Side-chain changes in a nanobody designed against a bacterial PqqD family protein

The starting design was a 125-residue nanobody that laid its CDR3 loop along a strand of the target, a bacterial PqqD family protein. All structures and binding outcomes described here were predicted computationally, and none was measured. Residues are numbered sequentially along each chain, not by an antibody scheme.

Target sequence: MYRKNPRVLETDLAHELILLDPGTGEMFSLNETGRRVWRALPADSAIALARELEAALEVDLETAERDVRALLHRLRASDLIQAE

Starting design: EVQLVESGGGVVQPGGSLRLSCAASGFTVSDSLTYWYRQAAGIERELIASIFISGVTMYVDSVKGRFTISRDNSENTMYLQMNSLRAEDTGLYYCAKAKIIGRTSGIVRYTPAYWGQGTLVTVSS

Here is the predicted structure of the unmutated complex.
């Protein structure tokens, strides 16, 4: 189960999503794939999220799952999401 | 050398307005992610507003609707317009410039890294 860290502020831009952690002052610029992953949260698992994004990204499921897992890892490492 | 100098602080009554300036040198304001922070006595500095390279702004809830961040690229200066000021807005106000501290697949990470000396705002009846 993955969900957004509720303290994170977000602003949608034409080509990216900006996340701001007001506790640290750190900002994160996410590209279109990262934006889609963020917008699809909460998600039960990486594979469930990958299936949801498979059609939107027009890539095979294996590619989608690999990319989603990499993005979730980086988002969690930066305390932007929580995993249970 | 990156340098940020704040000005425009002072004493105002509740409900009043102030405009703070942040004169920048050693970098171009429109090419950078920049911020306003404030610090009340005995508390860590808190982020209040930011302006992105694109010009889009972000505010914390406590100031949203009352404060406006902006910049003037011809003067290389960032501003904070503060309206409807309250006693809890009292503090030392800093501007800051980010640096990039990480670039990974699809994510760029920024942290505030260069700071001015601050300008004091006192809201007192």
């Amino acid at each position: 189960m993955y969900r957004k860290n509720p303290r994170v502020l977000e602003t949608d831009l034409a080509h990216e999503l900006i996340l701001l952690d007001p506790g640290t002052g750190e900002m994160f610029s996410l590209n279109e794939t990262g934006r889609r992953v963020w917008r699809a949260l909460p998600a039960d698992s990486a594979i469930a999220l990958a299936r949801e994004l498979e059609a939107a990204l027009e890539v095979d499921l294996e590619t989608a799952e690999r990319d989603v897992r990499a993005l979730l890892h980086r988002l969690r490492a930066s305390d932007l999401i929580q995993a249970e | 050398e990156v340098q940020l100098v704040e000005s425009g602080g002072g004493v105002v009554q509740p409900g009043g307005s102030l405009r703070l300036s942040c004169a920048a040198s050693g970098f171009t304001v429109s090419d950078s992610l920049t911020y306003w922070y404030r610090q009340a006595a005995g508390i860590e500095r808190e982020l209040i507003a930011s302006i992105f390279i694109s010009g889009v702004t972000m505010y914390v809830d406590s100031v949203k609707g009352r404060f406006t961040i902006s910049r003037d690229n011809s003067e290389n200066t960032m501003y904070l317009q503060m309206n409807s000021l309250r006693a809890e807005d009292t503090g030392l106000y800093y501007c800051a410039k980010a640096k990039i501290i990480g670039r990974t697949s699809g994510i760029v990470r920024y942290t505030p890294a260069y700071w001015g000396q601050g300008t004091l705002v006192t809201v007192s009846s």

Binder Gly106, Val108 and Tyr110 made backbone-to-backbone hydrogen bonds with target Asn31, Ser29 and Met27, respectively. Between them, binder Ile107 lay against target Phe28, Leu30, Leu71 and Arg74, where the strand meets a helix, and binder Arg109 formed a salt bridge with target Glu26. In CDR1, Leu33 touched target Met27 and Tyr35 hydrogen-bonded to the backbone of target Gly25. Framework Leu47 and CDR2 residues Phe52, Val56 and Met58 covered a largely nonpolar surface that included target Leu9, Leu13, Ile18 and Leu20.

The Tyr35→Arg mutant was expected to be a much weaker binder than the start. It replaced the ring that reached target Gly25 with a flexible, charged side chain. The complex could not be modelled with confidence, so no new contacts could be assigned.

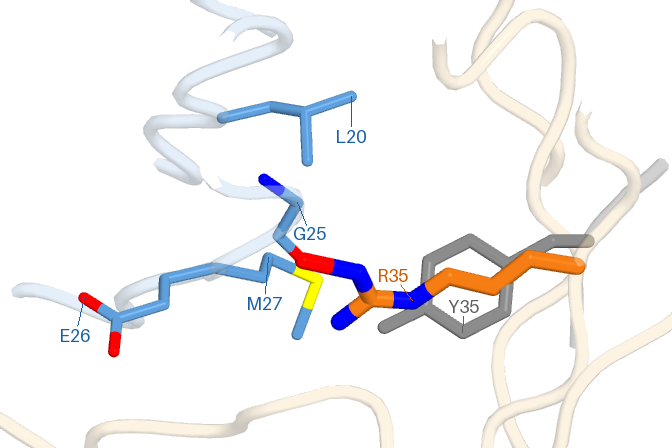
Tyr35→Arg near target Leu20, Gly25, Glu26 and Met27, with the old side chain gray, the new one orange and target residues blue. The close-ups each come from a single predicted structure, whose polar contacts are dashed; a bond that most other predictions lack is treated as absent in the text.

Ser54→Phe/Tyr110→Val was predicted to bind much more weakly than the start. In CDR2, Ser54 had grazed target Leu13, whereas phenylalanine found no stable partner. Binder Val110 kept the backbone bond and packing with target Met27. Losing the broad tyrosine ring may have mattered, but the two changes were not separated.

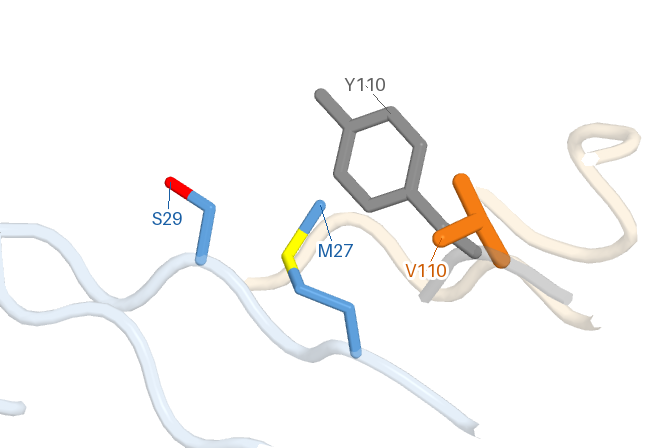
Tyr110→Val beside target Met27 and Ser29.

With Val108→Thr, expected binding was about the same, and the start remained the running best. The backbone bond to target Ser29 persisted, and binder Ser54 settled against target Leu13. A position working through its main chain could plausibly accept a polar side chain of similar shape.

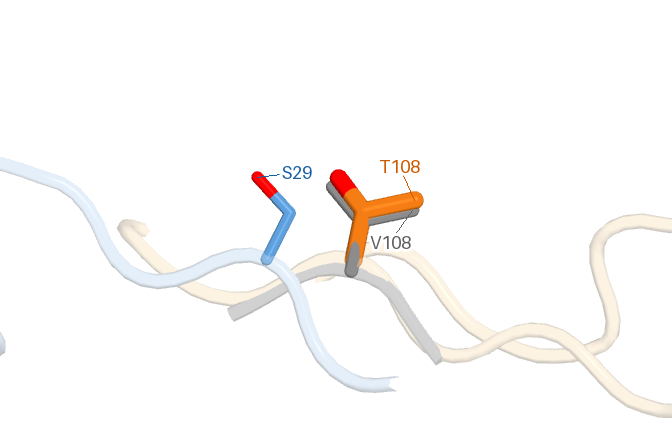
Val108→Thr beside target Ser29.

Ile101→Thr/Gly106→Thr was expected to be a stronger binder and became the running best. Binder Ile101 had only brushed target Glu26, and its replacement made no lasting contact. Binder Thr106 kept the backbone bond to target Asn31 and also packed against that residue. Nearby, binder Ser105 and Thr111 gained hydrogen bonds to target Asn31 and Glu26, respectively. CDR3 appeared to fit the strand more closely, although neither change could be credited alone.

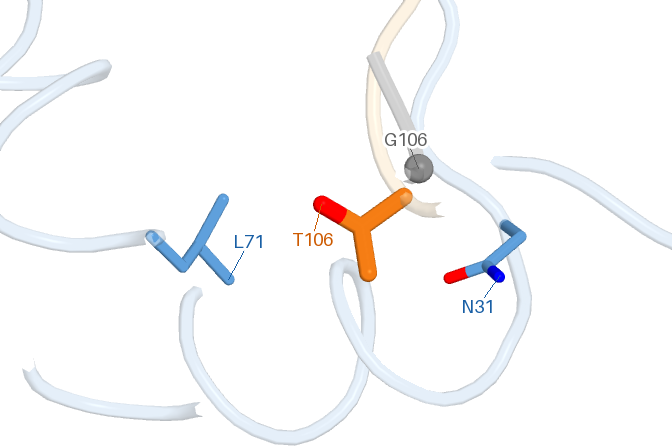
Gly106→Thr with target Asn31 and Leu71.

Adding Ile107→Trp/Thr111→Phe gave a stronger predicted binder, and both changes were carried forward. In the preceding design, Ile107 touched target Phe28 and Leu30; tryptophan spanned from target Phe28 to Leu71 and Arg74 on the helix. A broad indole can suit both nonpolar neighbours and the flat end of an arginine. Binder Phe111 still lay against target Glu26 but could not form threonine's hydrogen bond. Target Arg74 lost its contact with binder Thr104 and now met the like-charged binder Arg109.

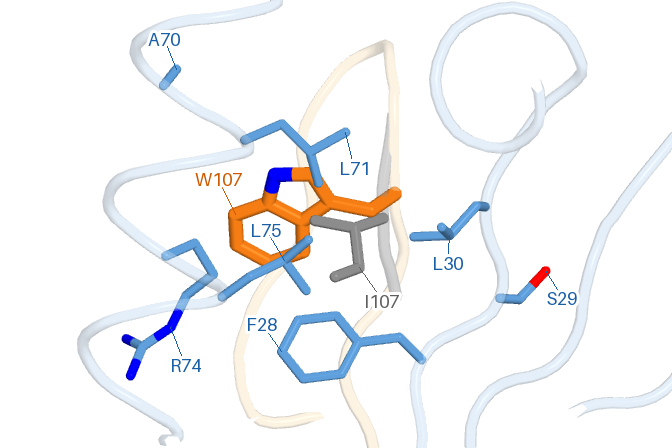
Ile107→Trp among target Phe28, Leu30, Leu71 and Arg74.

Trp107→Ile/Phe111→Ser was expected to be a weaker binder than the running best. Isoleucine touched target Phe28, Leu30 and Leu71 but fell short of Arg74. Serine hydrogen-bonded to target Glu26, while binder Arg109 lost its salt bridge there. The new hydrogen bond apparently did not offset the losses.

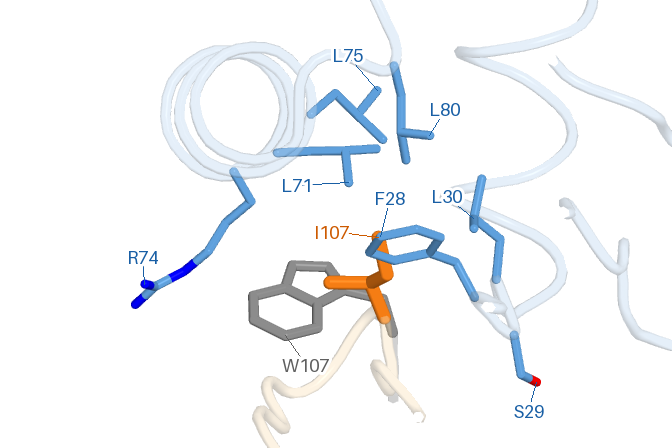
Trp107→Ile with target Phe28, Leu30, Leu71, Arg74 and Leu80.

Trp107→Ile alone produced a much weaker predicted binder. The smaller side chain contacted target Phe28 and Leu30 and gave up target Leu71 and Arg74, although binder Thr104 returned to the latter. This isolated the value of the tryptophan and suggested that its reach to the helix mattered. The contacts did not explain why the loss was milder alongside binder Ser111.

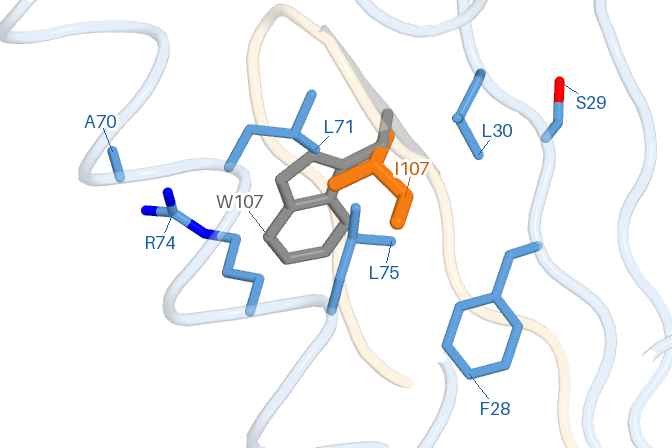
Trp107→Ile with target Phe28, Leu30, Ala70, Leu71 and Arg74.

For Tyr35→Ile, the expectation was a much weaker binder. Tyrosine had both hydrogen-bonded to and rested on target Gly25, whereas the short, branched isoleucine held no stable contact. Binder Leu47 also parted from target Pro22, and binder Met58 from target Leu9 and Glu10, suggesting that the tyrosine helped seat this whole face.

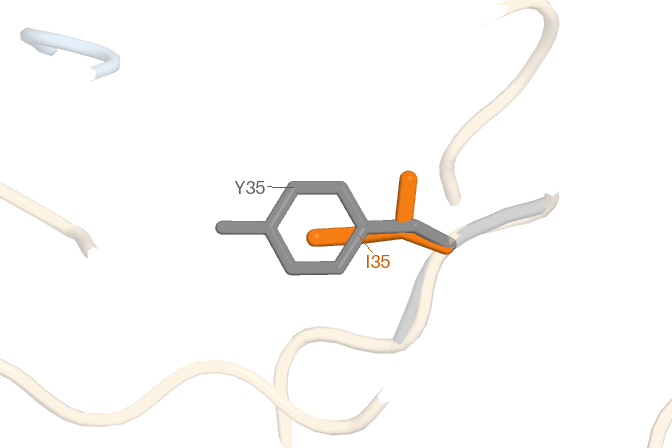
Tyr35→Ile, with the old binder overlaid on the new pose and no target residue near enough to draw.

Leu33→Val was expected to be a stronger binder and was kept in the running best. Both CDR1 side chains touched target Met27. Elsewhere, binder Thr106 gained contact with target Leu71, and binder Arg109 stopped pressing on target Arg74. The smaller nonpolar residue may have let the interface settle more favorably, though the local contacts showed no clear cause.

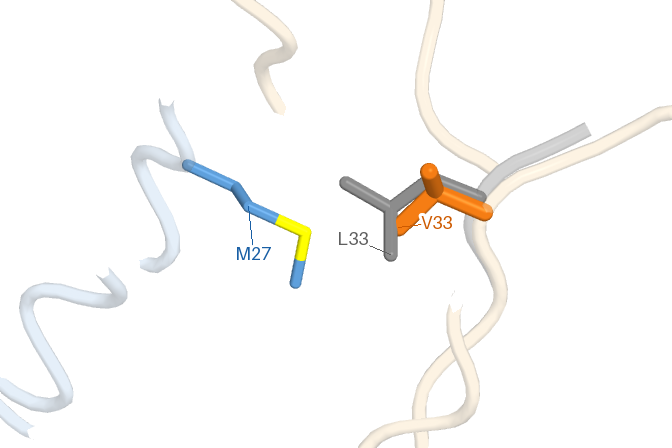
Leu33→Val beside target Met27.

On this new background, Trp107→Ile was predicted to be a much weaker binder. Isoleucine reached target Phe28, Leu30 and Leu71, but not Arg74, and binder Thr106 shifted from target Leu71 to Asn31 and Thr33. Touching the nonpolar residues seemed no substitute for the indole's wider coverage.

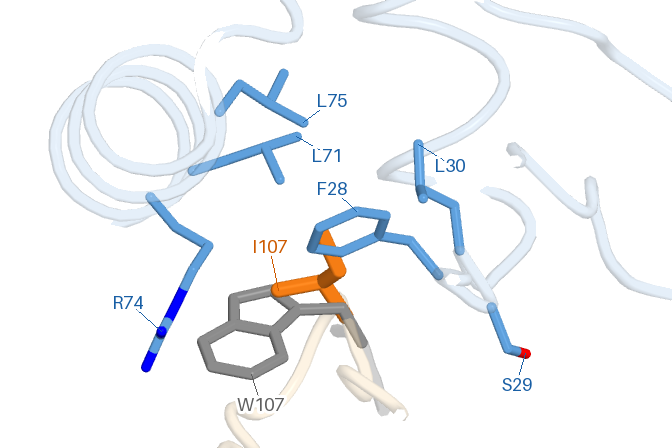
Trp107→Ile among target Phe28, Leu30, Leu71, Arg74 and Leu75.

The Arg103→Ile mutant was expected to bind more weakly. Neither side chain at this CDR3 position engaged the target consistently, although binder Thr106 lost its contact with target Leu71. An indirect effect on loop shape was possible, but direct contacts gave no explanation.

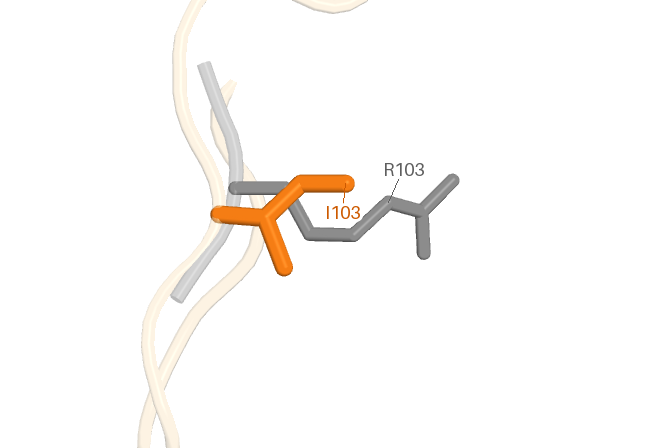
Arg103→Ile, with no target residue close enough to be shown.

Trp107→Glu/Val108→Tyr yielded a much weaker predicted binder. Glutamate formed a salt bridge with target Arg74 and touched target Phe28 and Leu30, but not Leu71. Tyrosine kept the backbone bond to target Ser29 and added packing there, while binder Tyr35 lost its hold on target Gly25. Placing a carboxylate among nonpolar residues may have cost more than the ion pair returned, though either change could have contributed.

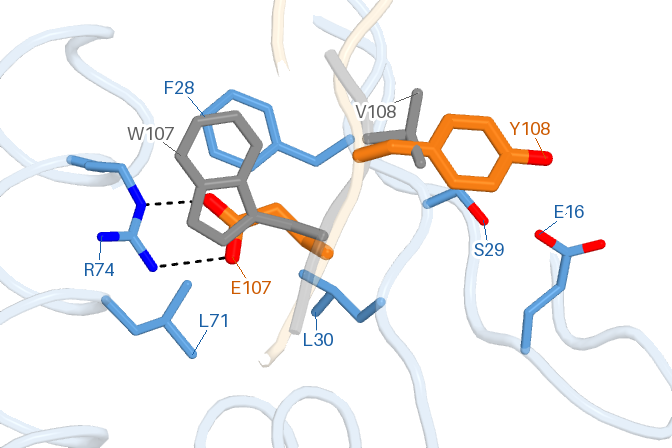
Trp107→Glu/Val108→Tyr with target Phe28, Ser29, Leu30, Leu71 and Arg74.

With Arg109→Tyr/Phe111→Met, the design was expected to be a weaker binder. Tyrosine replaced the salt bridge to target Glu26 with a hydrogen bond and lay against target Phe28 and Arg74. Methionine only skimmed target Glu26, where phenylalanine had covered both it and target Thr24. Removing the like-charge pairing with target Arg74 was apparently insufficient compensation.

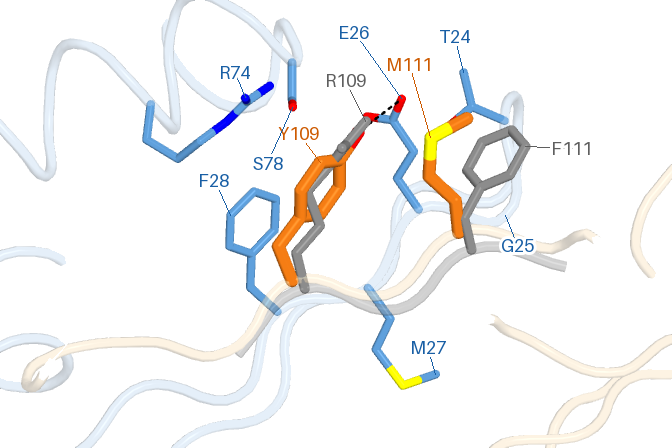
Arg109→Tyr/Phe111→Met near target Thr24, Glu26, Phe28 and Arg74.

Phe111→Thr left predicted binding essentially unchanged and was not retained. Threonine exchanged the contact with target Thr24 for a hydrogen bond to target Glu26, and binder Arg109 lost its salt bridge. Polar and packing contacts seemed interchangeable here, which pointed to binder Trp107 as the source of the earlier paired gain.

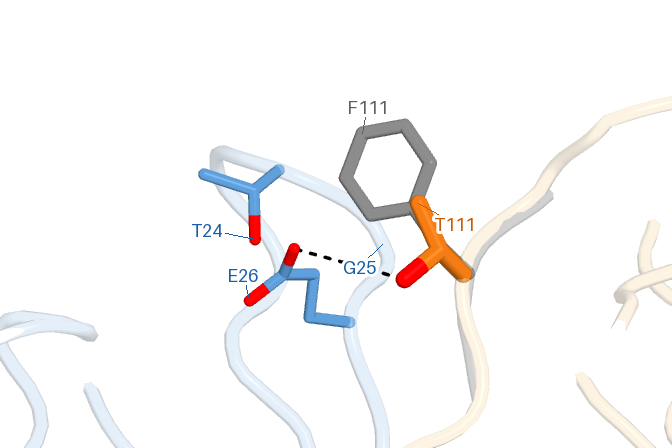
Phe111→Thr beside target Thr24, Gly25 and Glu26.

Arg109→Phe was expected to be a much weaker binder. The ring lay against target Glu26, Phe28 and Arg74 but offered the glutamate no polar partner. Because the previous mutant had lost the salt bridge without penalty, that bond alone was an unlikely explanation. Target Glu26 may instead need some polar partner, which binder Arg109, Tyr109 or Thr111 had supplied.

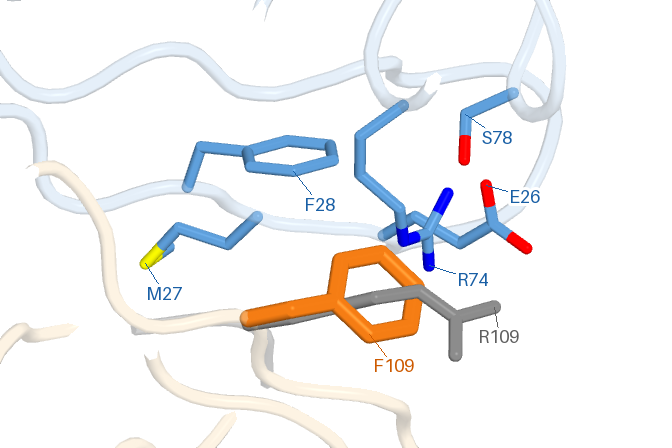
Arg109→Phe among target Glu26, Phe28, Arg74 and Ser78.

For Val33→Ile/Tyr35→Phe, much weaker binding was predicted. Isoleucine preserved the contact with target Met27. Phenylalanine, lacking the hydroxyl, lost the hydrogen bond to target Gly25 and lay on target Met27 instead, while binder Phe52 left target Leu13. The missing hydroxyl was a plausible cause, but added bulk at binder position 33 could also have counted.

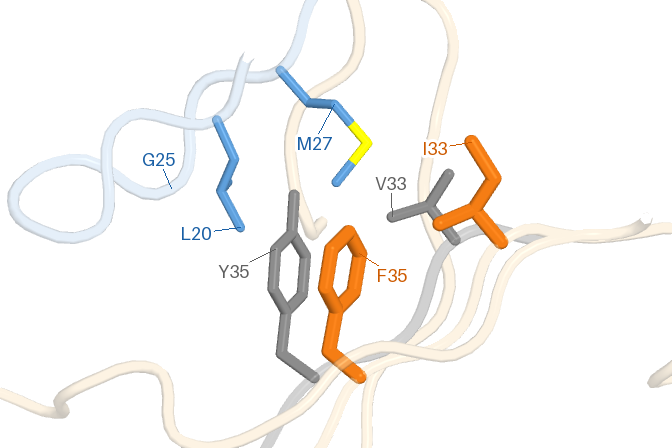
Val33→Ile/Tyr35→Phe near target Leu20, Gly25 and Met27.

Val33→Asp was expected to make a much weaker binder. Aspartate did not maintain valine's contact with target Met27, whose nonpolar side chain is a poor partner for a charge. The disturbance appeared to spread, as binder Tyr35 moved from target Gly25 to Met27 and binder Leu47 lost target Pro22.

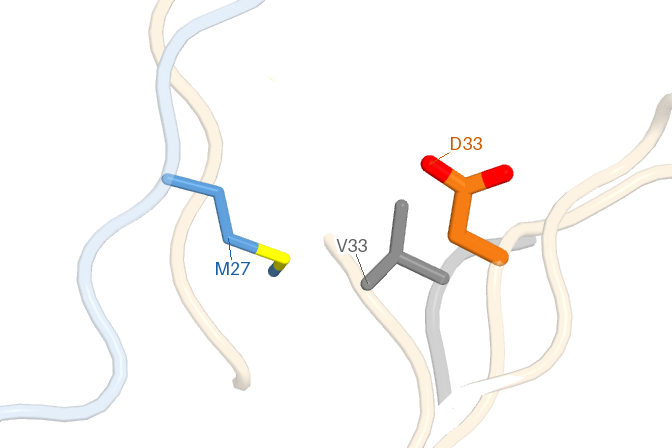
Val33→Asp beside target Met27.

The Phe52→Ser mutant was expected to bind about as well as the running best, which stayed in place. The ring had covered target Leu13, Ile18 and Met27, while serine only grazed the last two. Its CDR2 neighbours may have compensated, since Ser54 gained a hydrogen bond to target Glu16 and binder Val56 reached target Ile18.

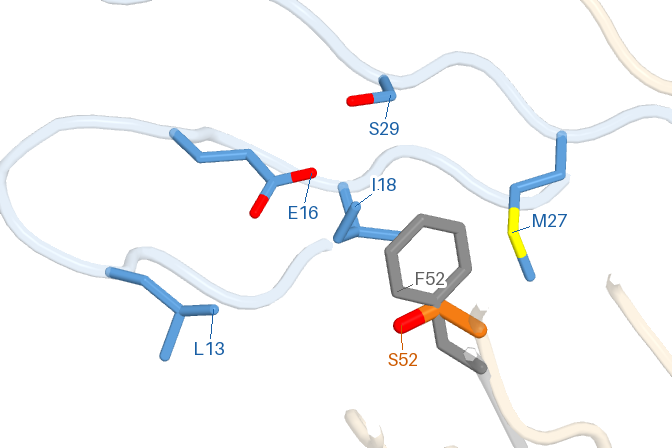
Phe52→Ser with target Leu13, Glu16, Ile18 and Met27.

Ser50→Trp/Thr106→Leu was predicted to be a weaker binder. In CDR2, serine had scarcely reached target Leu20 and Met27, whereas tryptophan lay on target Leu9 and Leu20. Leucine kept threonine's backbone bond to target Asn31 and contact with target Leu71, adding target Thr33 and Asp67. Binder Met58 lost target Glu10. The larger side chains may have crowded the interface, but the mostly added contacts did not explain the result.

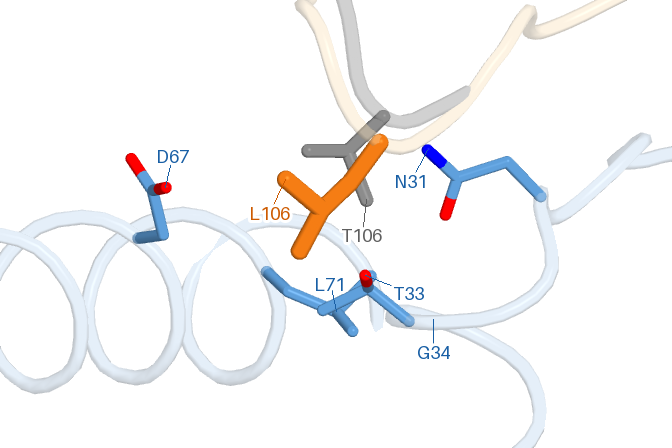
Thr106→Leu among target Asn31, Thr33, Asp67 and Leu71.

The best design overall carried Leu33→Val/Ile101→Thr/Gly106→Thr/Ile107→Trp/Thr111→Phe. It was expected to be a much stronger binder than the start, and its interface was modelled with confidence.

Final design: EVQLVESGGGVVQPGGSLRLSCAASGFTVSDSVTYWYRQAAGIERELIASIFISGVTMYVDSVKGRFTISRDNSENTMYLQMNSLRAEDTGLYYCAKAKITGRTSTWVRYFPAYWGQGTLVTVSS

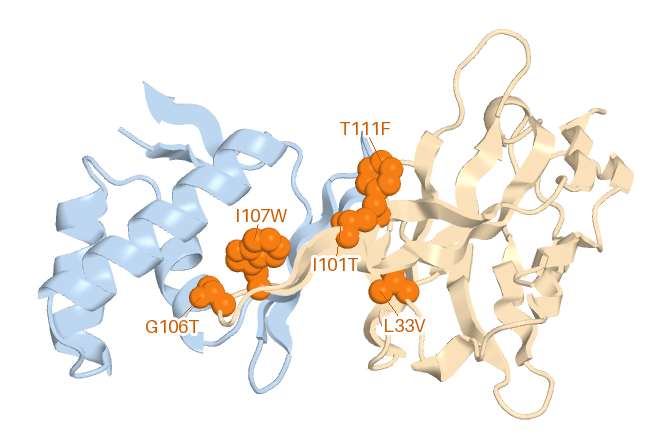
The whole final complex, with the target pale blue, the binder pale orange and side chains that differ from the start as orange spheres.

Against this target, the predictions favored a CDR3 whose backbone paired with target Met27, Ser29 and Asn31, with tryptophan at binder position 107 spanning target Phe28, Leu71 and Arg74. In CDR1 they favored Tyr35, with its hydroxyl on the backbone of target Gly25, and a small nonpolar valine at position 33 against target Met27. Arginine was preferred at binder position 109, beside target Glu26, and threonines at binder positions 101 and 106 were favored as a pair. Binder positions 52, 108 and 111 each tolerated a small polar residue. On the binder, the predictions argued against shrinking Trp107, replacing Tyr35, putting an acid at position 33, making Arg103 or Arg109 nonpolar, and enlarging positions 50 and 106 together.